# A minibinder interface on A-type ATP synthase subunit F

The target was A-type ATP synthase subunit F from unclassified Candidatus Micrarchaeota, possibly a single domain of it: MEKIIVIGDKQTALGFGVAGVKDSFEAKNNDAEELTAQVLAREDAGILVVTTEVMDSLSLKTRKTLQESSKPVVIVIPSTRESVGKGDDIAAMVKKAIGIELK

The starting design was a three-helix minibinder of 92 residues: SEKARKKFIKYLIFLRDAALFLIDLYNSGESREKKKKKAKSLLKVLEKQIKEFEEDIEEAKEEGDFFGSPSMYEEVLRNLKRVRKNIKKFLA

Predicted complex (target, then binder):
Amino acid sequence: MEKIIVIGDKQTALGFGVAGVKDSFEAKNNDAEELTAQVLAREDAGILVVTTEVMDSLSLKTRKTLQESSKPVVIVIPSTRESVGKGDDIAAMVKKAIGIELK
Amino acid sequence: SEKARKKFIKYLIFLRDAALFLIDLYNSGESREKKKKKAKSLLKVLEKQIKEFEEDIEEAKEEGDFFGSPSMYEEVLRNLKRVRKNIKKFLA
């Protein structure tokens, strides 16, 4: 069974982990390259979710590899820092989830 | 299918943010009454998102237009329902 794997900031990894995505990892201390390499080596990686900052921290070669990957399929999402609304505004959370542009 | 990709990403972002919102409620110093009001509002939004996602899954089946694989959609749906269960526990 193929899995969803997440590499992101602390809050992104926490949110997905608590929601039930078991392979949710925080990139810290410049380990984004190593984490990405580990995911690319996995036979069960179906979708890799990375945050914008993690993607930007990768070498050009690694970014190109991820952009061209068909397994895993790679998705870039905004970090929780890029989210302007705080967690206590439900209307802002819904607007962000529904209306966020995908880059 | 860029349409399918955008929809799937929307549900992923919502899943993360709903879970974080609930964590923040547990850790918040707000009154129990305020926390319960916010949790009820989140539950309303989450129920709507789950219903919409179930409809989008059925549409994807009919059109053969999944982003990734059907099992990926089922995992996200299962996780949305897990967050719903946890909100209901918070309210109990």

The site combined a helical face of the target (Gln11 to Ala19), the loop after it (Gly20, Val21) and hydrophobic strand residues (Ile4, Ile47, Val73, Ile75, Ile77). Binder helix 1 lay across the helix and strands, while helix 3 and the loop preceding it covered one flank. Helices 1 and 2 also met the target's C-terminal stretch, from Ile90 onward.

All structures and outcomes here were computed by prediction and may not reflect real binding.

## Binder helix 3 and the target loop

Candidate 1 carried p.Glu75Gly+p.Val83Asp, which amounted to a predicted downgrade in binding from the start. Both positions lie in binder helix 3. Glu75 had rested against target Ile4, a contact glycine gave up, and Asp83 only grazed the target Ala19 that valine had covered. The pose also moved. Less packing and a charge beside a methyl group plausibly contributed, and the starting design remained the running best.

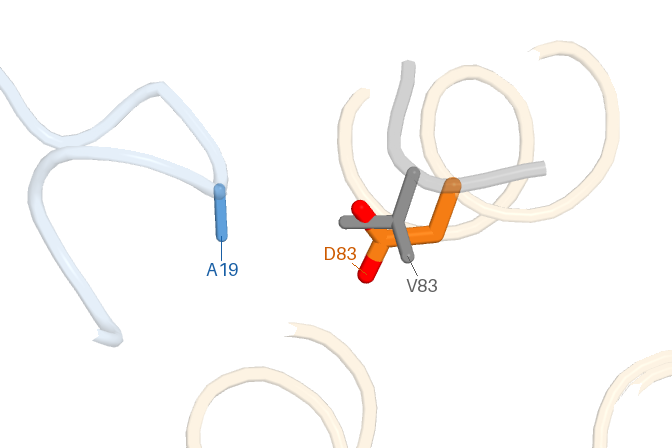
Binder p.Val83Asp beside target Ala19, with the old side chain in gray, the new one in orange and target residues in blue. Here and below, any dashes link polar atoms that lie close in one sampled model; the text follows the consensus of the predictions, so the two can differ.

With p.Glu75Phe+p.Arg82Ser, candidate 2 was predicted to loosen its grip on the target. Binder Phe75 kept target Ile4 and added Val21, whereas Ser82 lost the arginine's faint contact with target Val18, Ala19 and Gly20. Binder Lys10 and Ile13 also let go of target Ala97 and Ile100. The local contacts did not clearly explain the decline, and neither mutation was kept.

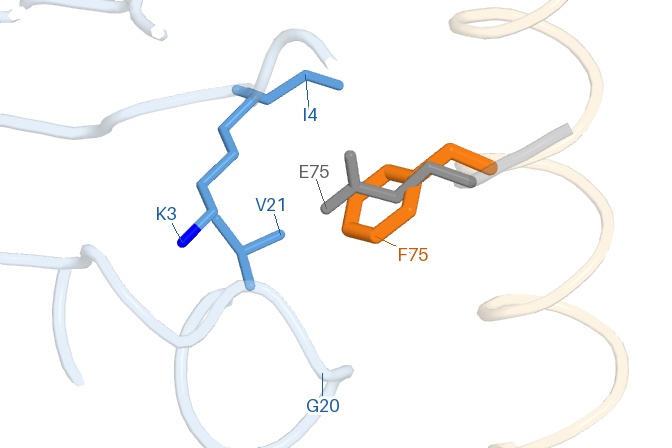
Binder p.Glu75Phe with target Lys3, Ile4, Gly20 and Val21.

Candidate 3, p.Ser41Lys+p.Asn79Phe, was flagged as a predicted affinity gain. In binder helix 2, Lys41 touched target Ile90 as serine had. In helix 3, Asn79 had met target Ala19 and Gly20, whereas Phe79 lay over Gly20 and Val21. Glycine leaves backbone exposed for a flat ring to cover, which may have helped, although the mutations were not tested separately. Binder Arg5 also gained a hydrogen bond to the backbone of target Val74. Both mutations entered the running best.

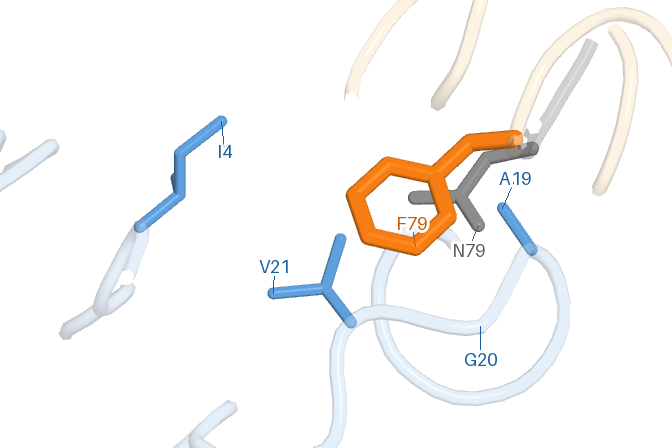
Binder p.Asn79Phe with target Ile4, Ala19, Gly20 and Val21.

## The binder loop and the target strands

After p.Phe21Asp+p.Gly68Leu, candidate 4 was expected to bind more tightly than the running best. In binder helix 1, Phe21 had packed against target Ile90 and Met93, while Asp21 merely brushed Ile98. In the loop, Leu68 reached target Ile47 and Val73, where glycine had made no lasting contact. The pose shifted, bringing binder Leu12 onto target Ile75 and binder Val45 onto target Ile98. Covering the hydrophobic strands may have outweighed the lost ring, but credit could not be divided. This candidate became the running best.

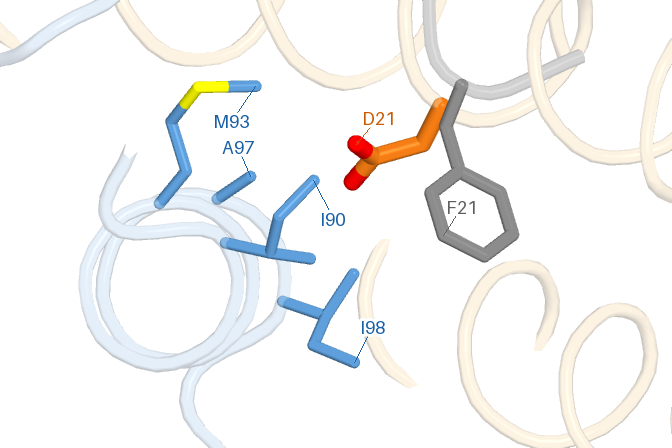
Binder p.Phe21Asp with target Ile90, Met93, Ala97 and Ile98.

When p.Arg16Pro+p.Met72Arg was introduced in candidate 5, the modelled complex was much weaker. Arg16, in binder helix 1, had hydrogen-bonded to target Thr12 and the Pro78 backbone while lying along Gly15, Phe16 and Thr80. Proline retained some packing but neither bond, and it tends to distort helices. In binder helix 3, Arg72 bonded to the backbone of target Glu2 and kept Ile47, but lacked methionine's packing on Glu2 and Lys3. The pose changed, and the pair was discarded.

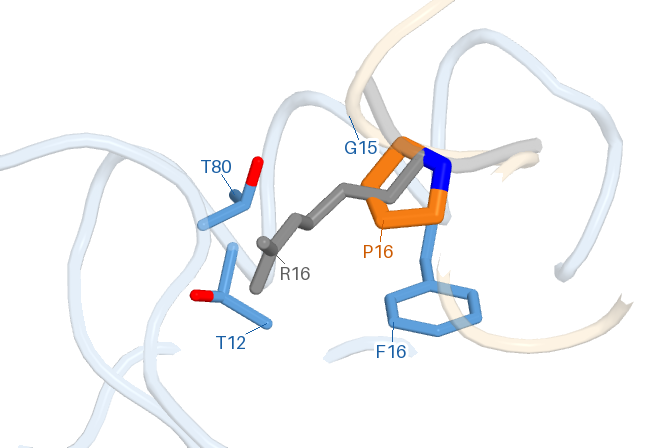
Binder p.Arg16Pro with target Thr12, Gly15, Phe16 and Thr80, the old binder laid onto the new pose.

Candidate 6 placed p.Ile9Thr+p.Met72Arg on the binder, and predicted binding fell below the running best. Thr9, in helix 1, still touched target Ile75, though with a smaller, more polar side chain than isoleucine. Binder Arg72 again exchanged packing for a hydrogen bond to the target Glu2 backbone. Both mutations put polar groups near hydrophobic strand residues, a cost the new bond apparently did not repay. Neither was retained.

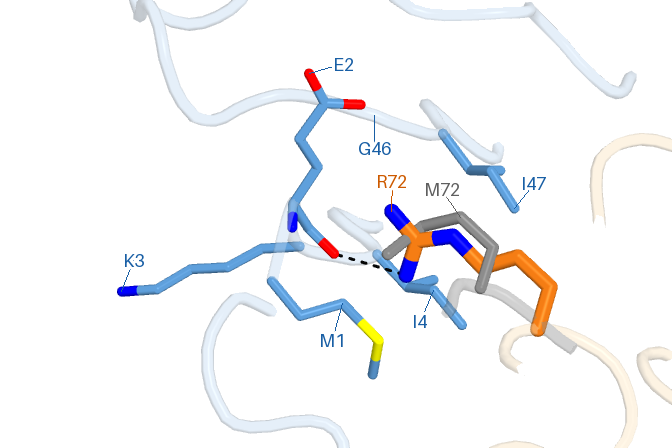
Binder p.Met72Arg with target Met1 to Ile4, Gly46 and Ile47.

## Binder helix 1 and its neighbours at the target helix

Candidate 7, p.Arg16Ser+p.Phe79Gln, represented a large predicted downgrade in binding. No reliable placement on the target emerged, so new contacts could not be read. Serine is presumably too short to bridge target Thr12 and Pro78 as binder Arg16 had, and glutamine removed the ring covering target Gly20 and Val21. The running best stood.

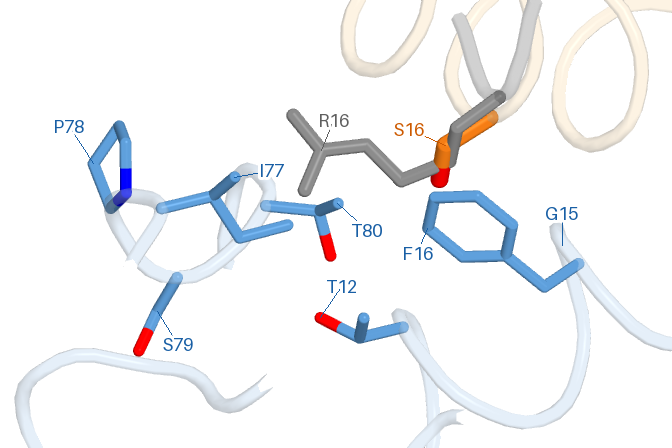
Binder p.Arg16Ser with target Thr12, Gly15, Phe16 and Ile77 to Thr80.

The p.Arg5His+p.Leu15Ala variant, candidate 8, had a looser computed grip. In binder helix 1, His5 lost the arginine's hydrogen bond to the target Val74 backbone. Binder Leu15 had covered target Phe16 and Ala19, but alanine scarcely reached Ala19. As the pose shifted, binder Leu20 also left target Leu14. Either shortened side chain could have been responsible, and both were dropped.

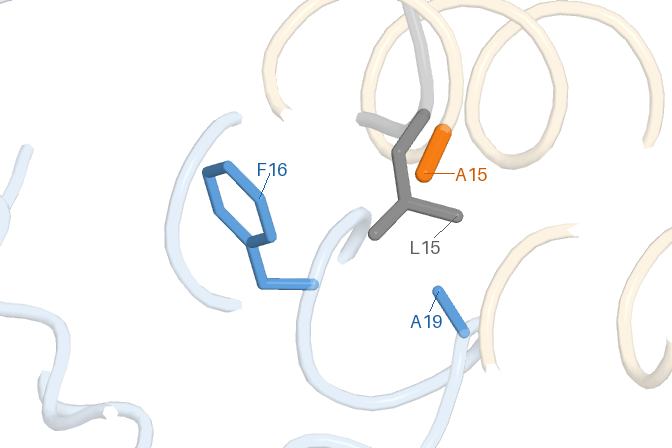
Binder p.Leu15Ala with target Phe16 and Ala19.

For candidate 9, p.Leu12Val+p.Phe79Trp, the prediction flagged a loss of affinity. Binder Trp79 kept target Gly20 and Val21, added Ile4 and hydrogen-bonded to the Gly20 backbone. In helix 1, Val12 retained target Phe16 but traded Ile75 for Val49 in an altered pose. The shorter, branched valine may have fitted less well, or the larger ring may have displaced the binder. Despite the added contacts, the pair was not adopted.

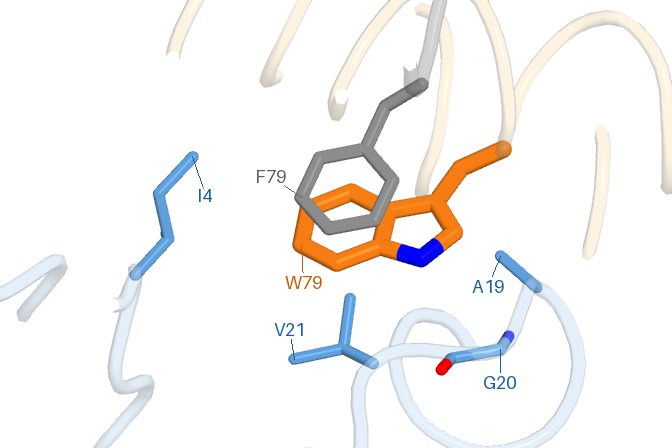
Binder p.Phe79Trp with target Ile4, Ala19, Gly20 and Val21.

After p.Arg16Pro+p.Leu20Gly, candidate 10 was expected to bind far more loosely. Binder Pro16 again lacked the arginine's hydrogen bonds. One turn along helix 1, Leu20 had packed against target Gln11, Leu14, Gly15 and Thr80, all of which glycine relinquished. The pose moved. Proline and glycine both disfavor helices, so poorer structure may have compounded the lost contacts. Neither was carried forward.

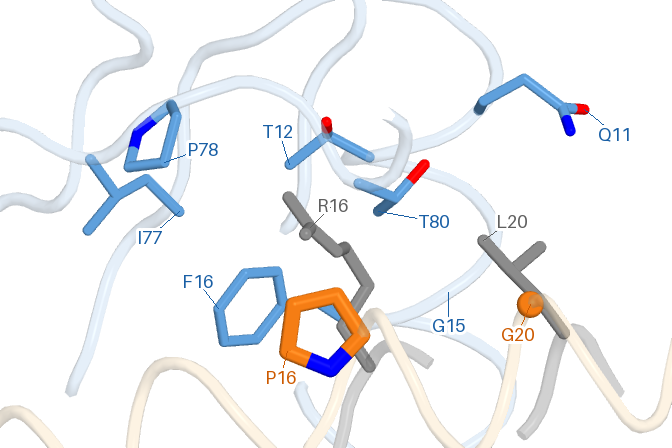
Binder p.Arg16Pro+p.Leu20Gly with target Gln11, Thr12, Gly15, Phe16, Ile77, Pro78 and Thr80.

Introducing p.Leu12Trp+p.Leu42Phe in candidate 11 made the predicted complex much weaker. Binder Trp12 touched target Ile4, Phe16 and Val49 but lost leucine's contact with Ile75. In helix 2, binder position 42 moved from target Ile98 to Val94. The accompanying change of pose suggested that the rings were too bulky for spaces leucine had filled, and the running best was unchanged.

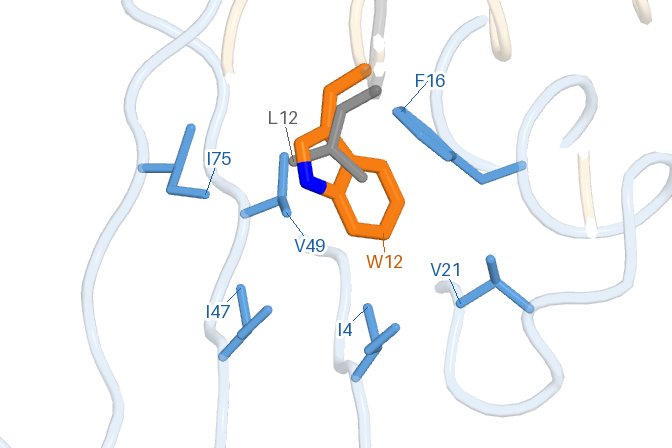
Binder p.Leu12Trp with target Ile4, Phe16, Val21, Ile47, Val49 and Ile75.

Candidate 12 put p.Arg16Pro+p.Lys85Asp on the binder, lowering predicted binding relative to the running best. Position 85, in helix 3, made no stable target contact as either residue. Binder Pro16 touched only target Gly15 and Phe16, although the shifted pose let binder Asp17 hydrogen-bond to target Thr80. This pairing pointed most directly to the loss of Arg16, without excluding an indirect effect of the charge reversal. It was set aside.

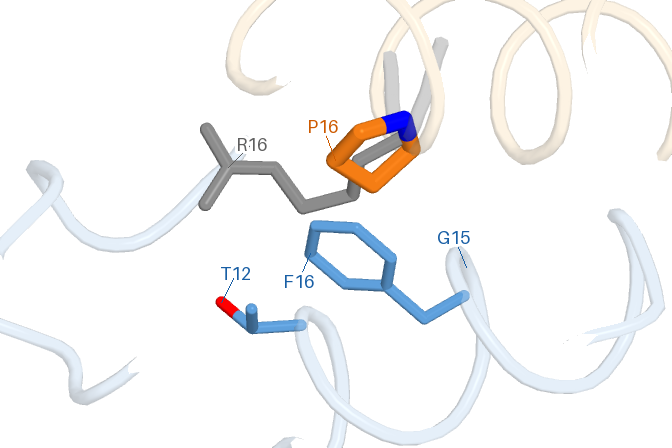
Binder p.Arg16Pro with target Thr12, Gly15 and Phe16, the old binder laid onto the new pose.

Candidate 13, p.Leu12Ile+p.Arg16Gln, was modelled as a large downgrade in binding. Binder Gln16 preserved the hydrogen bond to target Thr12 but lost the one to the Pro78 backbone. Binder Ile12, like valine before it, exchanged target Ile75 for Val49. In the shifted pose, binder Leu20 lost target Gln11 and Leu14. Even these conservative mutations seemed to lack the required reach or shape, and neither was kept.

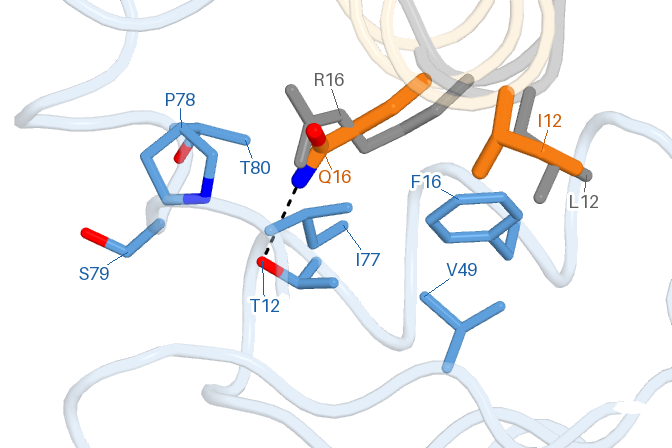
Binder p.Leu12Ile+p.Arg16Gln with target Thr12, Phe16, Val49 and Ile77 to Thr80.

With p.Leu20Tyr+p.Arg82Asp, the predicted grip of candidate 14 loosened sharply. Binder Tyr20 retained only target Gln11, giving up Leu14, Gly15 and Thr80. In helix 3, Asp82 lost arginine's packing on target Gly20 and hardly touched Ala19. A rigid ring may have been unable to settle where leucine had, while aspartate offered little reach. The pair was discarded.

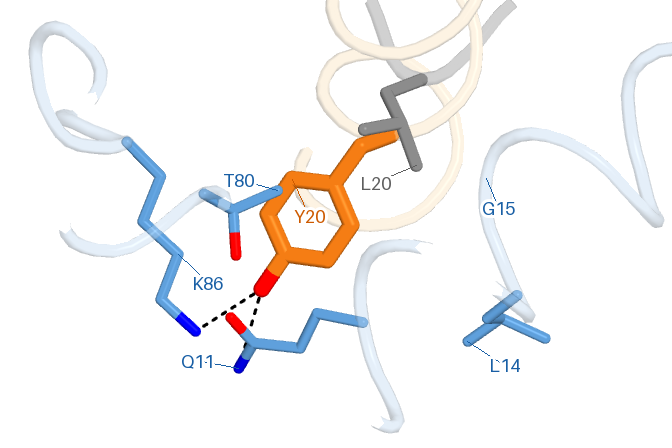
Binder p.Leu20Tyr with target Gln11, Leu14, Gly15, Thr80 and Lys86.

Candidate 15, p.Arg16Ser+p.Ala19Arg, was flagged for a large predicted affinity loss. As with the earlier Ser16 variant, the binder could not be placed with confidence. Binder Ala19 had sat against target Gly15 and Ala19, a close helix-to-helix contact that probably left little room for arginine. Because Arg16 was removed as well, that inference remained untested. The running best stayed in place.

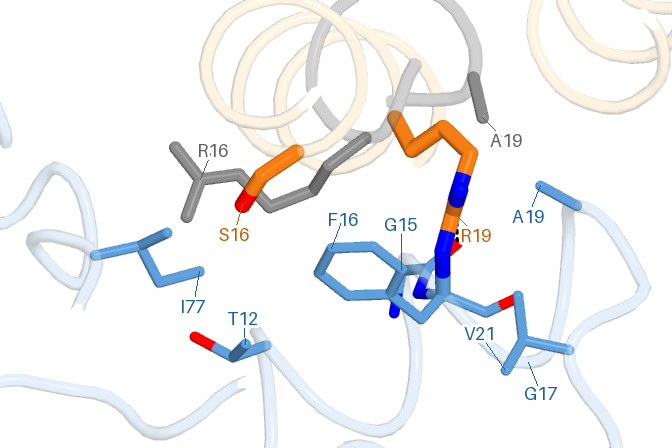
Binder p.Arg16Ser+p.Ala19Arg with target Thr12, Gly15, Phe16, Gly17, Ala19, Val21 and Ile77.

After p.Phe8His+p.Leu15Glu, candidate 16 was expected to bind much more loosely. In binder helix 1, Phe8 had covered target Ile47 and Ile75, whereas histidine only skimmed Ile47. Binder Glu15 kept leucine's partners, target Phe16 and Ala19, but brought a charge to a nonpolar surface. The pose shifted. Both mutations probably suited this hydrophobic region poorly, and neither was retained.

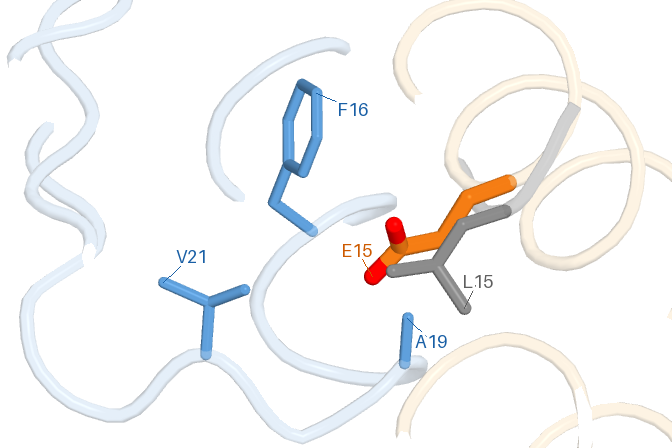
Binder p.Leu15Glu with target Phe16, Ala19 and Val21.

When p.Leu15Ile+p.Phe79Tyr was introduced in candidate 17, the modelled complex was about as tight as before. Binder Ile15 lost target Phe16 and barely reached Ala19, while Tyr79 kept target Gly20 and Val21 and added Ala19. Binder Asp24 gained a salt bridge to target Arg81, and binder Leu12 lost target Ile75. Gains and losses may have cancelled, and the running best was not replaced.

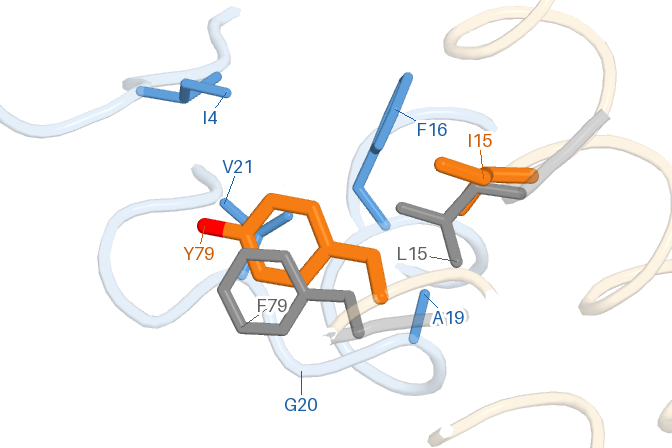
Binder p.Leu15Ile+p.Phe79Tyr with target Ile4, Phe16, Ala19, Gly20 and Val21.

Candidate 18 carried p.Leu15Ile+p.Leu42Trp, with predicted binding down against the running best. Binder Ile15 made only marginal contact with target Phe16 and Ala19. Binder Trp42 lost leucine's packing on target Ile98 and found no steady partner in the shifted pose. Since Ile15 had been tolerated alongside Tyr79, tryptophan was the likelier cause, although Tyr79 might have masked a cost. The pair was not kept.

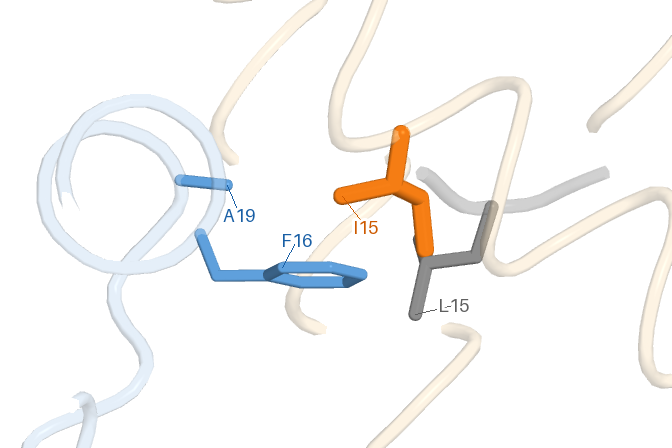
Binder p.Leu15Ile with target Phe16 and Ala19.

## The complete interface

The best design overall was candidate 4, carrying p.Phe21Asp+p.Ser41Lys+p.Gly68Leu+p.Asn79Phe. Its interface was modelled with confidence, and its predicted binding was far better than that of the starting design.

Its sequence was: SEKARKKFIKYLIFLRDAALDLIDLYNSGESREKKKKKAKKLLKVLEKQIKEFEEDIEEAKEEGDFFLSPSMYEEVLRFLKRVRKNIKKFLA

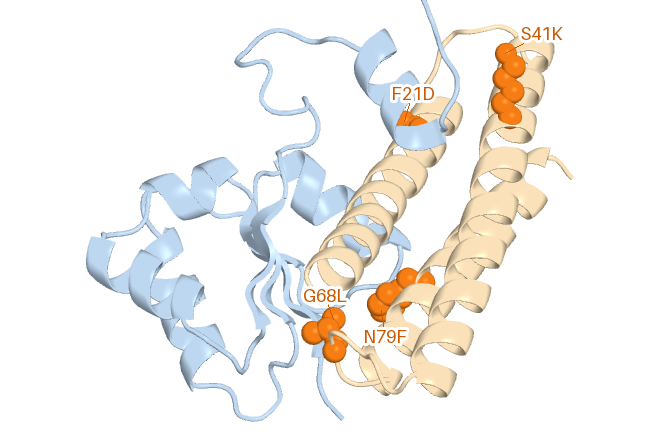
The whole final complex, with the target in pale blue, the binder in pale orange and side chains that differ from the start as orange spheres.

Because mutations came in pairs, preferences at single positions remained inferences. The clearest was for binder Arg16, long enough to hydrogen-bond to both target Thr12 and the Pro78 backbone; every candidate lacking it was predicted to bind less well. Around it, the predictions favored leucines at binder positions 12, 15 and 20 against the target helix, and a small Ala19 facing target Gly15.

Over the target strands, they favored hydrophobic cover from binder Phe8, Ile9, Leu68 and Met72, with Arg5 reaching the target Val74 backbone. At the target's Ala19 to Val21, they favored phenylalanine or possibly tyrosine at binder position 79, beside Arg82 and Val83. Binder Leu42 suited target Ile98.

The predictions disfavored proline or glycine in the contact face of helix 1, charges against the nonpolar patches, and large rings at binder positions 12, 20 and 42. Overall, they favored side chains that matched the shape of this mostly hydrophobic site, anchored by arginine hydrogen bonds to the target.